Designing a minibinder against a PadR family regulator

A tryptophan on a β-strand, its broad indole ring next to a loop bearing isoleucine and proline, was the landmark of this site. The target was a PadR family transcriptional regulator from Sphingobacteriaceae, possibly a single domain of it, and the binder was an 87-residue minibinder. Every structure here, and every gain, loss or tie, was estimated by computation rather than measured.

Target sequence: MEELLKNWQVQINKGFYPYIILKSLISRKQYGYSLIVSINDQMGLNVSEGTIYPILIRLNEIGLINSEWVERKSGIPRKYYELSENGMKTIEHMEFLIEGYVKQMKQIS

Starting binder: GKVTKQLDPNRELTILWEQLPNGIIDILILYTTIDANGKPKTFGQNVAAPLEDAQAKLQKYMRAHVKRVDPEVDVEKIDILVDFSQQ

Modelled complex:
Amino acid sequence: MEELLKNWQVQINKGFYPYIILKSLISRKQYGYSLIVSINDQMGLNVSEGTIYPILIRLNEIGLINSEWVERKSGIPRKYYELSENGMKTIEHMEFLIEGYVKQMKQIS
Amino acid sequence: GKVTKQLDPNRELTILWEQLPNGIIDILILYTTIDANGKPKTFGQNVAAPLEDAQAKLQKYMRAHVKRVDPEVDVEKIDILVDFSQQ
Repeated sequence: MEELLKNWQVQINKGFYPYIILKSLISRKQYGYSLIVSINDQMGLNVSEGTIYPILIRLNEIGLINSEWVERKSGIPRKYYELSENGMKTIEHMEFLIEGYVKQMKQIS
Repeated sequence: GKVTKQLDPNRELTILWEQLPNGIIDILILYTTIDANGKPKTFGQNVAAPLEDAQAKLQKYMRAHVKRVDPEVDVEKIDILVDFSQQ
């Protein structure tokens, strides 16, 4: 039973990573490492770059996030991601869908 | 730190790295290609990892990055070794 719930949660999270990434960018722009740390801390997860980076690339390609290289006086350059206007609107739409799914699933008997 | 490896006359890898205050290694993978007109293009990707994982993650993400940019390259033949304990 506990193993079933853990595996189910993993599958749920895979579907939610685009939403989780977008939500994590509401408060501030972030570079890849800080974003992964933020997601893991807030969700109690242990996701890797291999899971998150492909999603970041896809979200950028479809215009839900923007990226820019930021030169640093001390250190290596970093690629920062920030939420676009379309990304913000998409979060609102995703939240509407999530709430609707929960309501619909409770009607199943 | 910085390590550069010429893969062939038209392809070069440069790895830039630093240790962050929290002990994580911050890495930038730069892949440069020379097109038919002789014009260089450089494609970058950040990676971060604890010191003990840094070499393995560098190798994995370097190959993924090169394959995404240049699908015809046999990335399994590409290796780059960095001693992240050196500054």

In the starting model, binder strands lay against the target's Trp69, Tyr33 and the loop carrying Ile76 and Pro77, with Glu18 and Asp26 facing the target's arginines. A binder helix reached target residues Glu49, Gly50 and Ile57. Each mutant was made from, and compared with, the best design so far, called the parent sequence. All substitutions were in the binder.

1. Versus the parent sequence, R68M was predicted to bind about equally well. The binder's helical Arg68 had rested against target Ile57. Methionine could plausibly offer similar nonpolar contact, but the mutant's pose was too uncertain to tell, and arginine stayed.

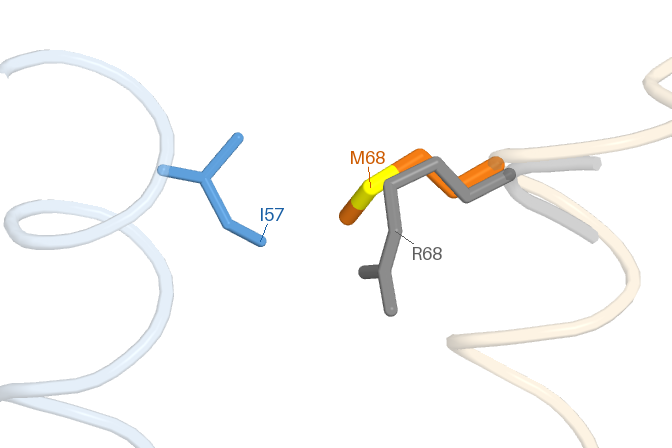
R68M near target Ile57, with the old side chain gray, the new one orange and target residues blue. Only one of the repeated predictions is pictured each time, with dashes for its possible hydrogen bonds; only those that persist from model to model count as bonds in the text.

2. After E18V, N22M and D26E, the binder was expected to hold the target more loosely than its parent. Glu18 and Asp26, on neighbouring strands, had both paired with target Arg72, and Asp26 also with Arg78; Asn22, in a loop, had only grazed target Tyr33. Valine removed a negative charge, a possible cause, but no reliable pose emerged and the three effects could not be separated. None was kept.

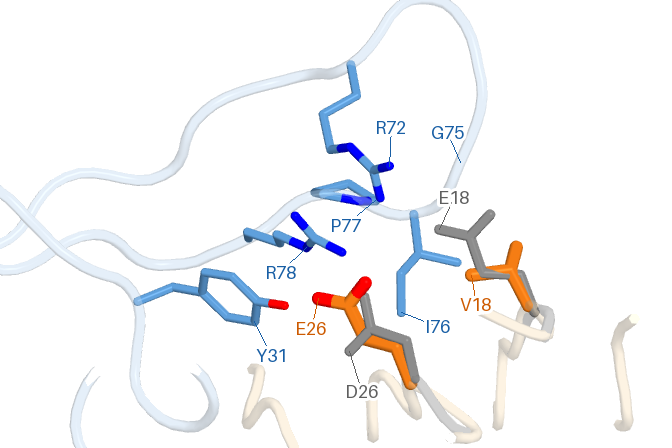
D26E and E18V laid onto the parent's pose, beside target Arg72, Ile76 and Arg78.

3. The V47R mutant was predicted to bind more tightly than the parent sequence. On the fourth strand, Val47 had scarcely reached target Tyr53, whereas arginine lay against it. A long, cationic side chain suits an aromatic ring, which may have outweighed the loss of binder Tyr61's contacts with target Gly50. This mutant became the parent.

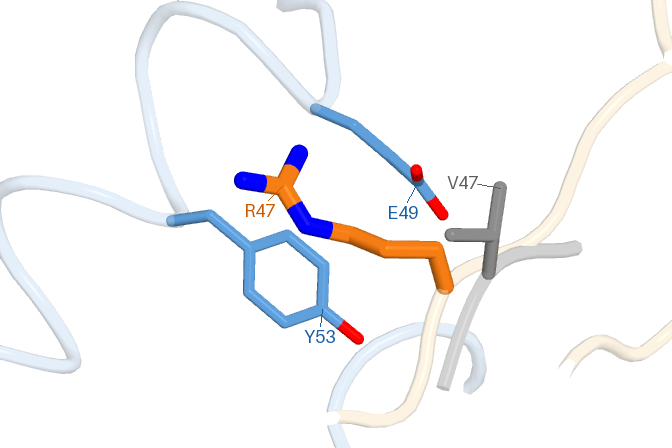
V47R with target Glu49 and Tyr53.

4. Set against the parent sequence, I24V roughly matched it in predicted binding. Both side chains, on the third strand, touched target Tyr33, so isoleucine's extra carbon apparently added little. The parent was unchanged.

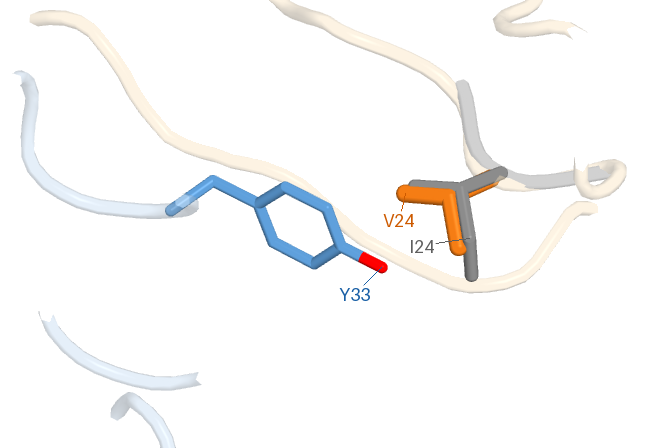
I24V beside target Tyr33.

5. Compared with the parent, D26M, N46R and R47N together were computed to bind far worse. Methionine removed the charge that had paired with target Arg78, and Asn47 replaced the arginine on target Tyr53. Asn46, on the fourth strand, had nestled against the target's Trp69 and Arg78 and hydrogen-bonded to the backbone of its Pro77 and Lys79. With no dependable pose, no single substitution could be blamed, and the set was dropped.

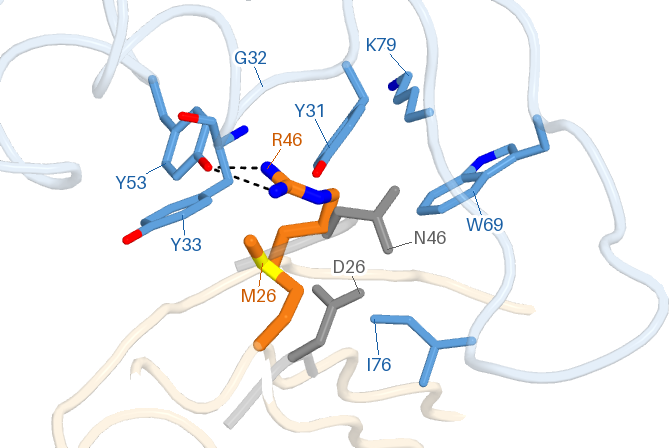
N46R and D26M among target Tyr33, Tyr53, Trp69, Ile76 and Lys79.

6. After N46W, the binder's modelled hold was far looser than the parent's. Here Asn46 was changed alone. Its small amide can donate and accept hydrogen bonds with the target's backbone, and a bulky indole probably could neither fit nor replace them. That remained an inference, since the mutant could not be placed with confidence. Asparagine stayed.

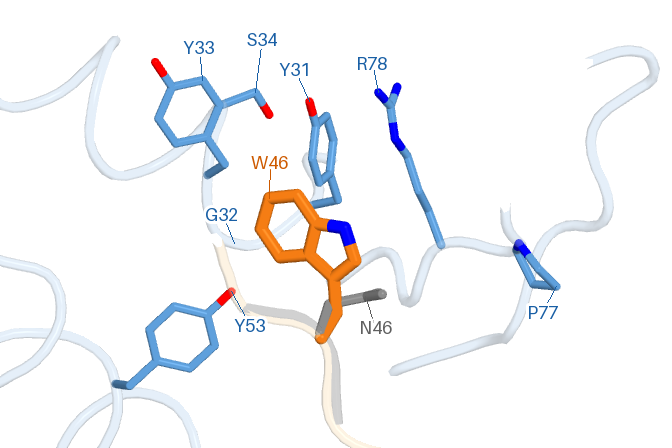
N46W laid onto the parent's pose, near target Tyr33, Tyr53, Pro77 and Arg78.

7. The mutant combining G44D, R47K and Y61F was expected to bind less tightly than the parent sequence. Gly44, on the fourth strand, had brushed target Trp69 and Lys79. Lysine lacked the flat guanidinium group of Arg47, which had lain on target Tyr53, and phenylalanine lacked the hydroxyl of helical Tyr61, which had hydrogen-bonded to target Glu49. The pose was uncertain, the cause unresolved, and the set discarded.

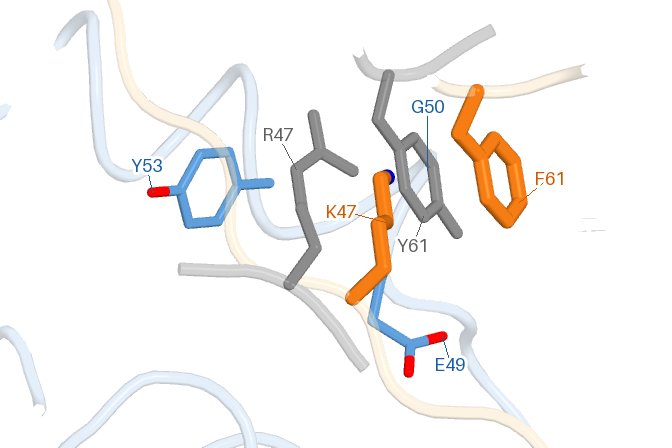
R47K and Y61F with target Glu49, Gly50 and Tyr53.

8. Taken together, E18R, I24M and L28R fell far short of the parent in predicted binding. Glu18 had paired with target Arg72, Ile24 had touched Tyr33, and Leu28, on the third strand, had met Trp69 and Pro77. New positive charges near the target's arginines and a nonpolar patch may have been unwelcome, though no trustworthy pose confirmed this. The parent stood.

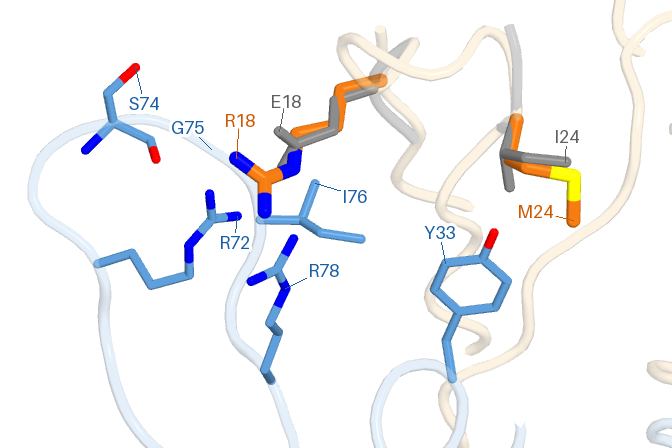
E18R and I24M laid onto the parent's pose, near target Tyr33, Arg72, Ile76 and Arg78.

9. Versus the parent sequence, L28A was predicted to bind better. Alanine kept leucine's contact with target Trp69 but gave up Pro77. Meanwhile binder Leu16 reached target Pro77, Glu18 reached Ile76, and Leu30 reached Trp69. Trimming one side chain seemed to let its neighbours settle closer, and Ala28 was carried forward.

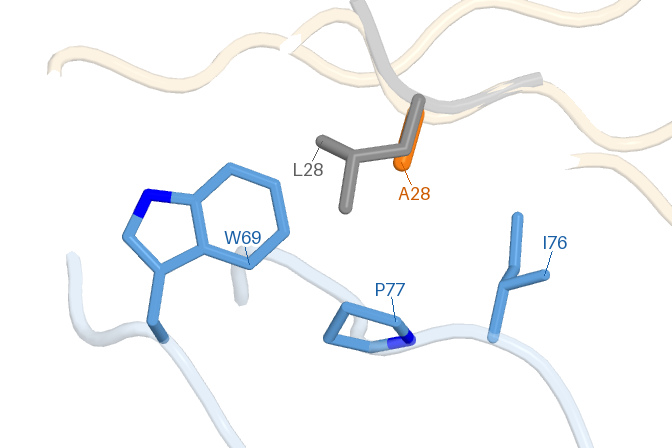
L28A with target Trp69, Ile76 and Pro77.

10. After I27F, L30Q and A48V, the binder was computed to hold on more tightly than its parent. On the third strand, Phe27, like isoleucine, hardly touched target Ile76, while Gln30 kept leucine's packing on Trp69 and added a hydrogen bond to it. On the fourth, Val48 retained contact with target Tyr33 and traded a backbone hydrogen bond to Glu49 for packing. Binder Glu18 switched from target Arg72 to Arg78, and Gln45 gained contact with target Ile57. Credit belonged to the set, which entered the parent sequence.

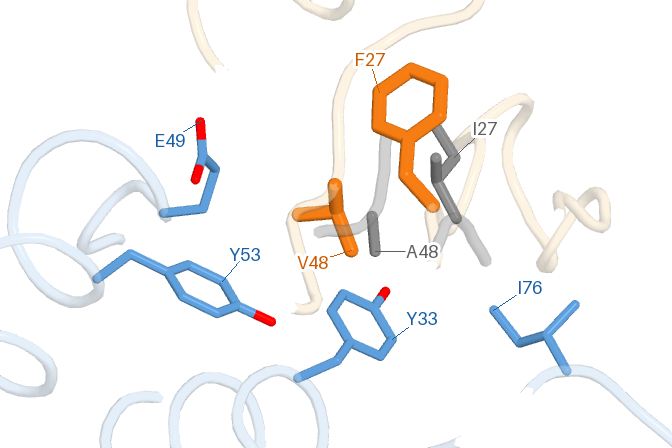
A48V and I27F with target Tyr33, Glu49, Tyr53 and Ile76.

11. The R68Y mutant was expected to bind far less tightly than the parent. Tyrosine left target Ile57 and hydrogen-bonded to Glu61 instead. Binder Gln30 lost target Trp69 and Gln45 lost Ile57, although Glu18 regained Arg72. Since flexible methionine had seemed tolerable here in an earlier parent, the rigid ring may have shifted the binder. Arginine was retained.

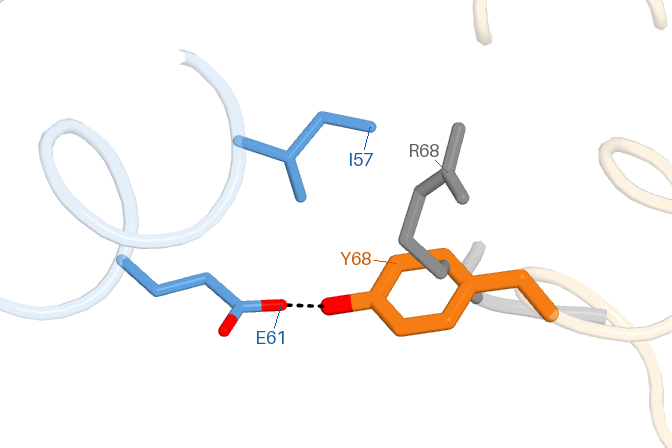
R68Y with target Ile57 and Glu61.

12. Weighed against the parent sequence, L16Y came out about level in computed binding. Either side chain, on the second strand, covered target Ile76 and Pro77, and the ring brought no evident benefit. Leucine remained.

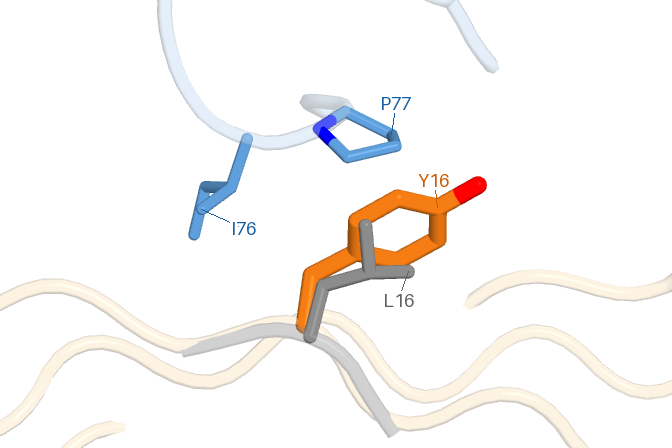
L16Y beside target Ile76 and Pro77.

13. Relative to the parent, Q30I was predicted to bind worse. Glutamine had packed against and hydrogen-bonded to target Trp69; isoleucine made no lasting contact, and binder Gln45 lost target Ile57 and Tyr81. Leucine had once reached Trp69 from here, so isoleucine's shorter, β-branched shape may have mattered more than its lack of polarity. Glutamine stayed.

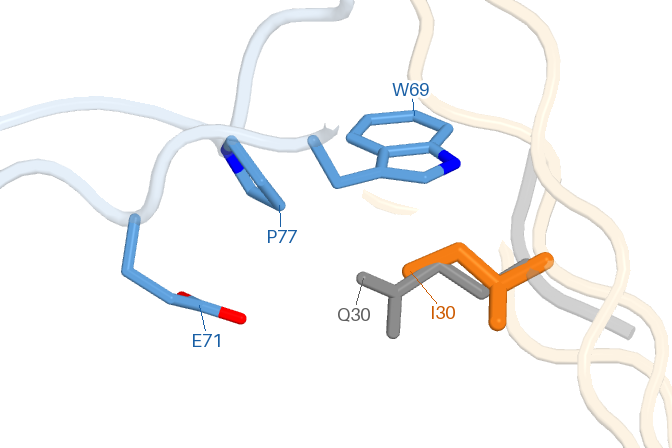
Q30I with target Trp69, Glu71 and Pro77.

14. After Q45W, the modelled grip was looser than the parent's. Gln45, on the fourth strand, had rested on target Ile57 and hydrogen-bonded to Tyr81; tryptophan merely skimmed Tyr53 and Trp69. Binder Gln30 lost Trp69, and Asn46 lost its bond to the Pro77 backbone. New contacts elsewhere, including binder His65 on target Tyr53, apparently did not compensate, and the substitution was dropped.

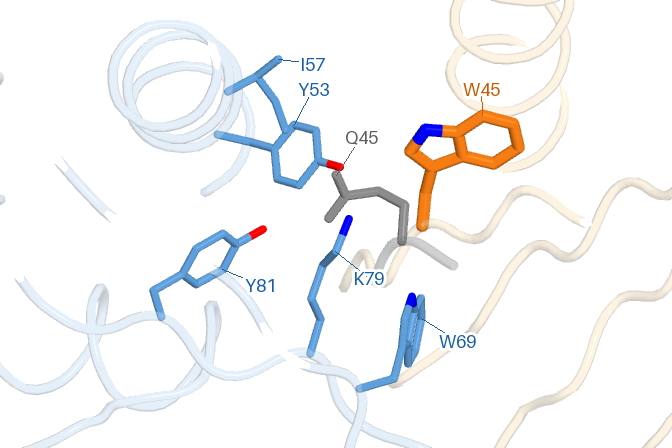
Q45W among target Tyr53, Ile57, Trp69, Lys79 and Tyr81.

15. The D26E mutant was predicted to bind more tightly than the parent sequence. Both acids touched target Ile76 and paired with Arg78, so the contacts did not explain the gain, though longer reach may have improved the geometry. In mutant 2, the same substitution had come with two others and in a different parent, which hid its own effect. This time it was kept.

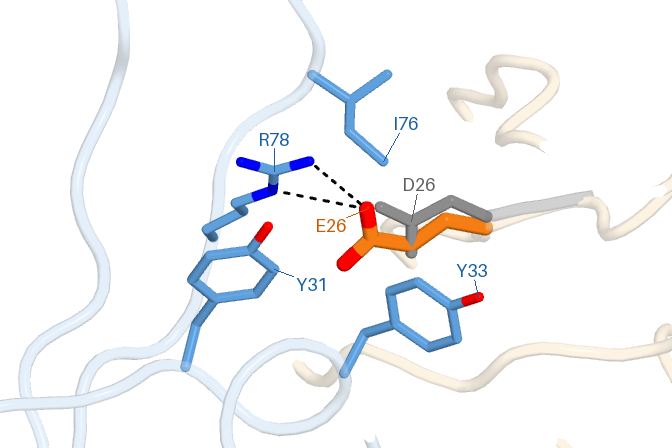
D26E with target Tyr31, Tyr33, Ile76 and Arg78.

16. Placed beside the parent sequence, L16Q roughly equalled it in predicted binding. Glutamine still lay on target Ile76 and Pro77. Binder Glu18 gained a hydrogen bond to the Ile76 backbone while Gln30 lost its bond to Trp69, perhaps an even trade. Leucine was kept.

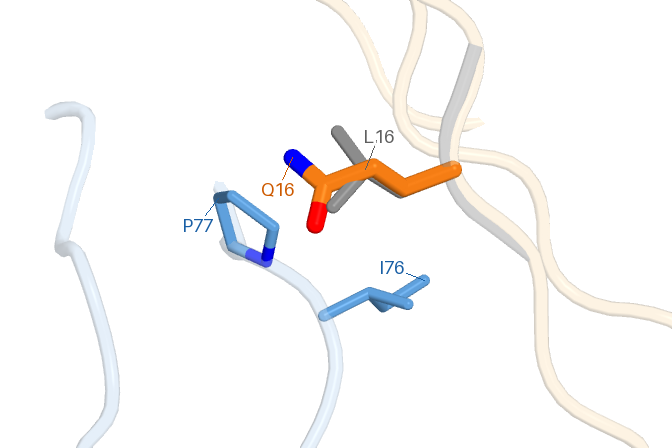
L16Q beside target Ile76 and Pro77.

The best design overall was mutant 15, carrying D26E, I27F, L28A, L30Q, V47R and A48V. Its interface was modelled with confidence, and its predicted binding was far better than that of the starting binder.

Final binder: GKVTKQLDPNRELTILWEQLPNGIIEFAIQYTTIDANGKPKTFGQNRVAPLEDAQAKLQKYMRAHVKRVDPEVDVEKIDILVDFSQQ

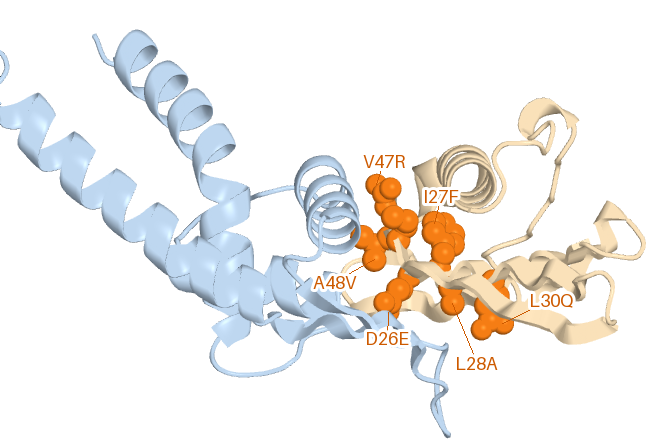
The final complex, with the target pale blue, the binder pale orange and side chains differing from the start as orange spheres.

The predictions favored a close fit around target Trp69, with a small residue at binder position 28, glutamine at 30, and asparagine at 46 bonding to the backbone of target Pro77 and Lys79. They favored acids facing target Arg78, with glutamate at 18 retained and glutamate preferred to aspartate at 26. Arginine at 47 lay on target Tyr53 and finally paired with Glu49, beside the nonpolar Val48, while Gln45 and Arg68 covered target Ile57. Positions 16 and 24 tolerated the alternatives tried singly. The changes to avoid were large rings at 45, 46 and 68, isoleucine at 30 and, less certainly because they came in combinations, lost acids or added positive charges near the target's arginines.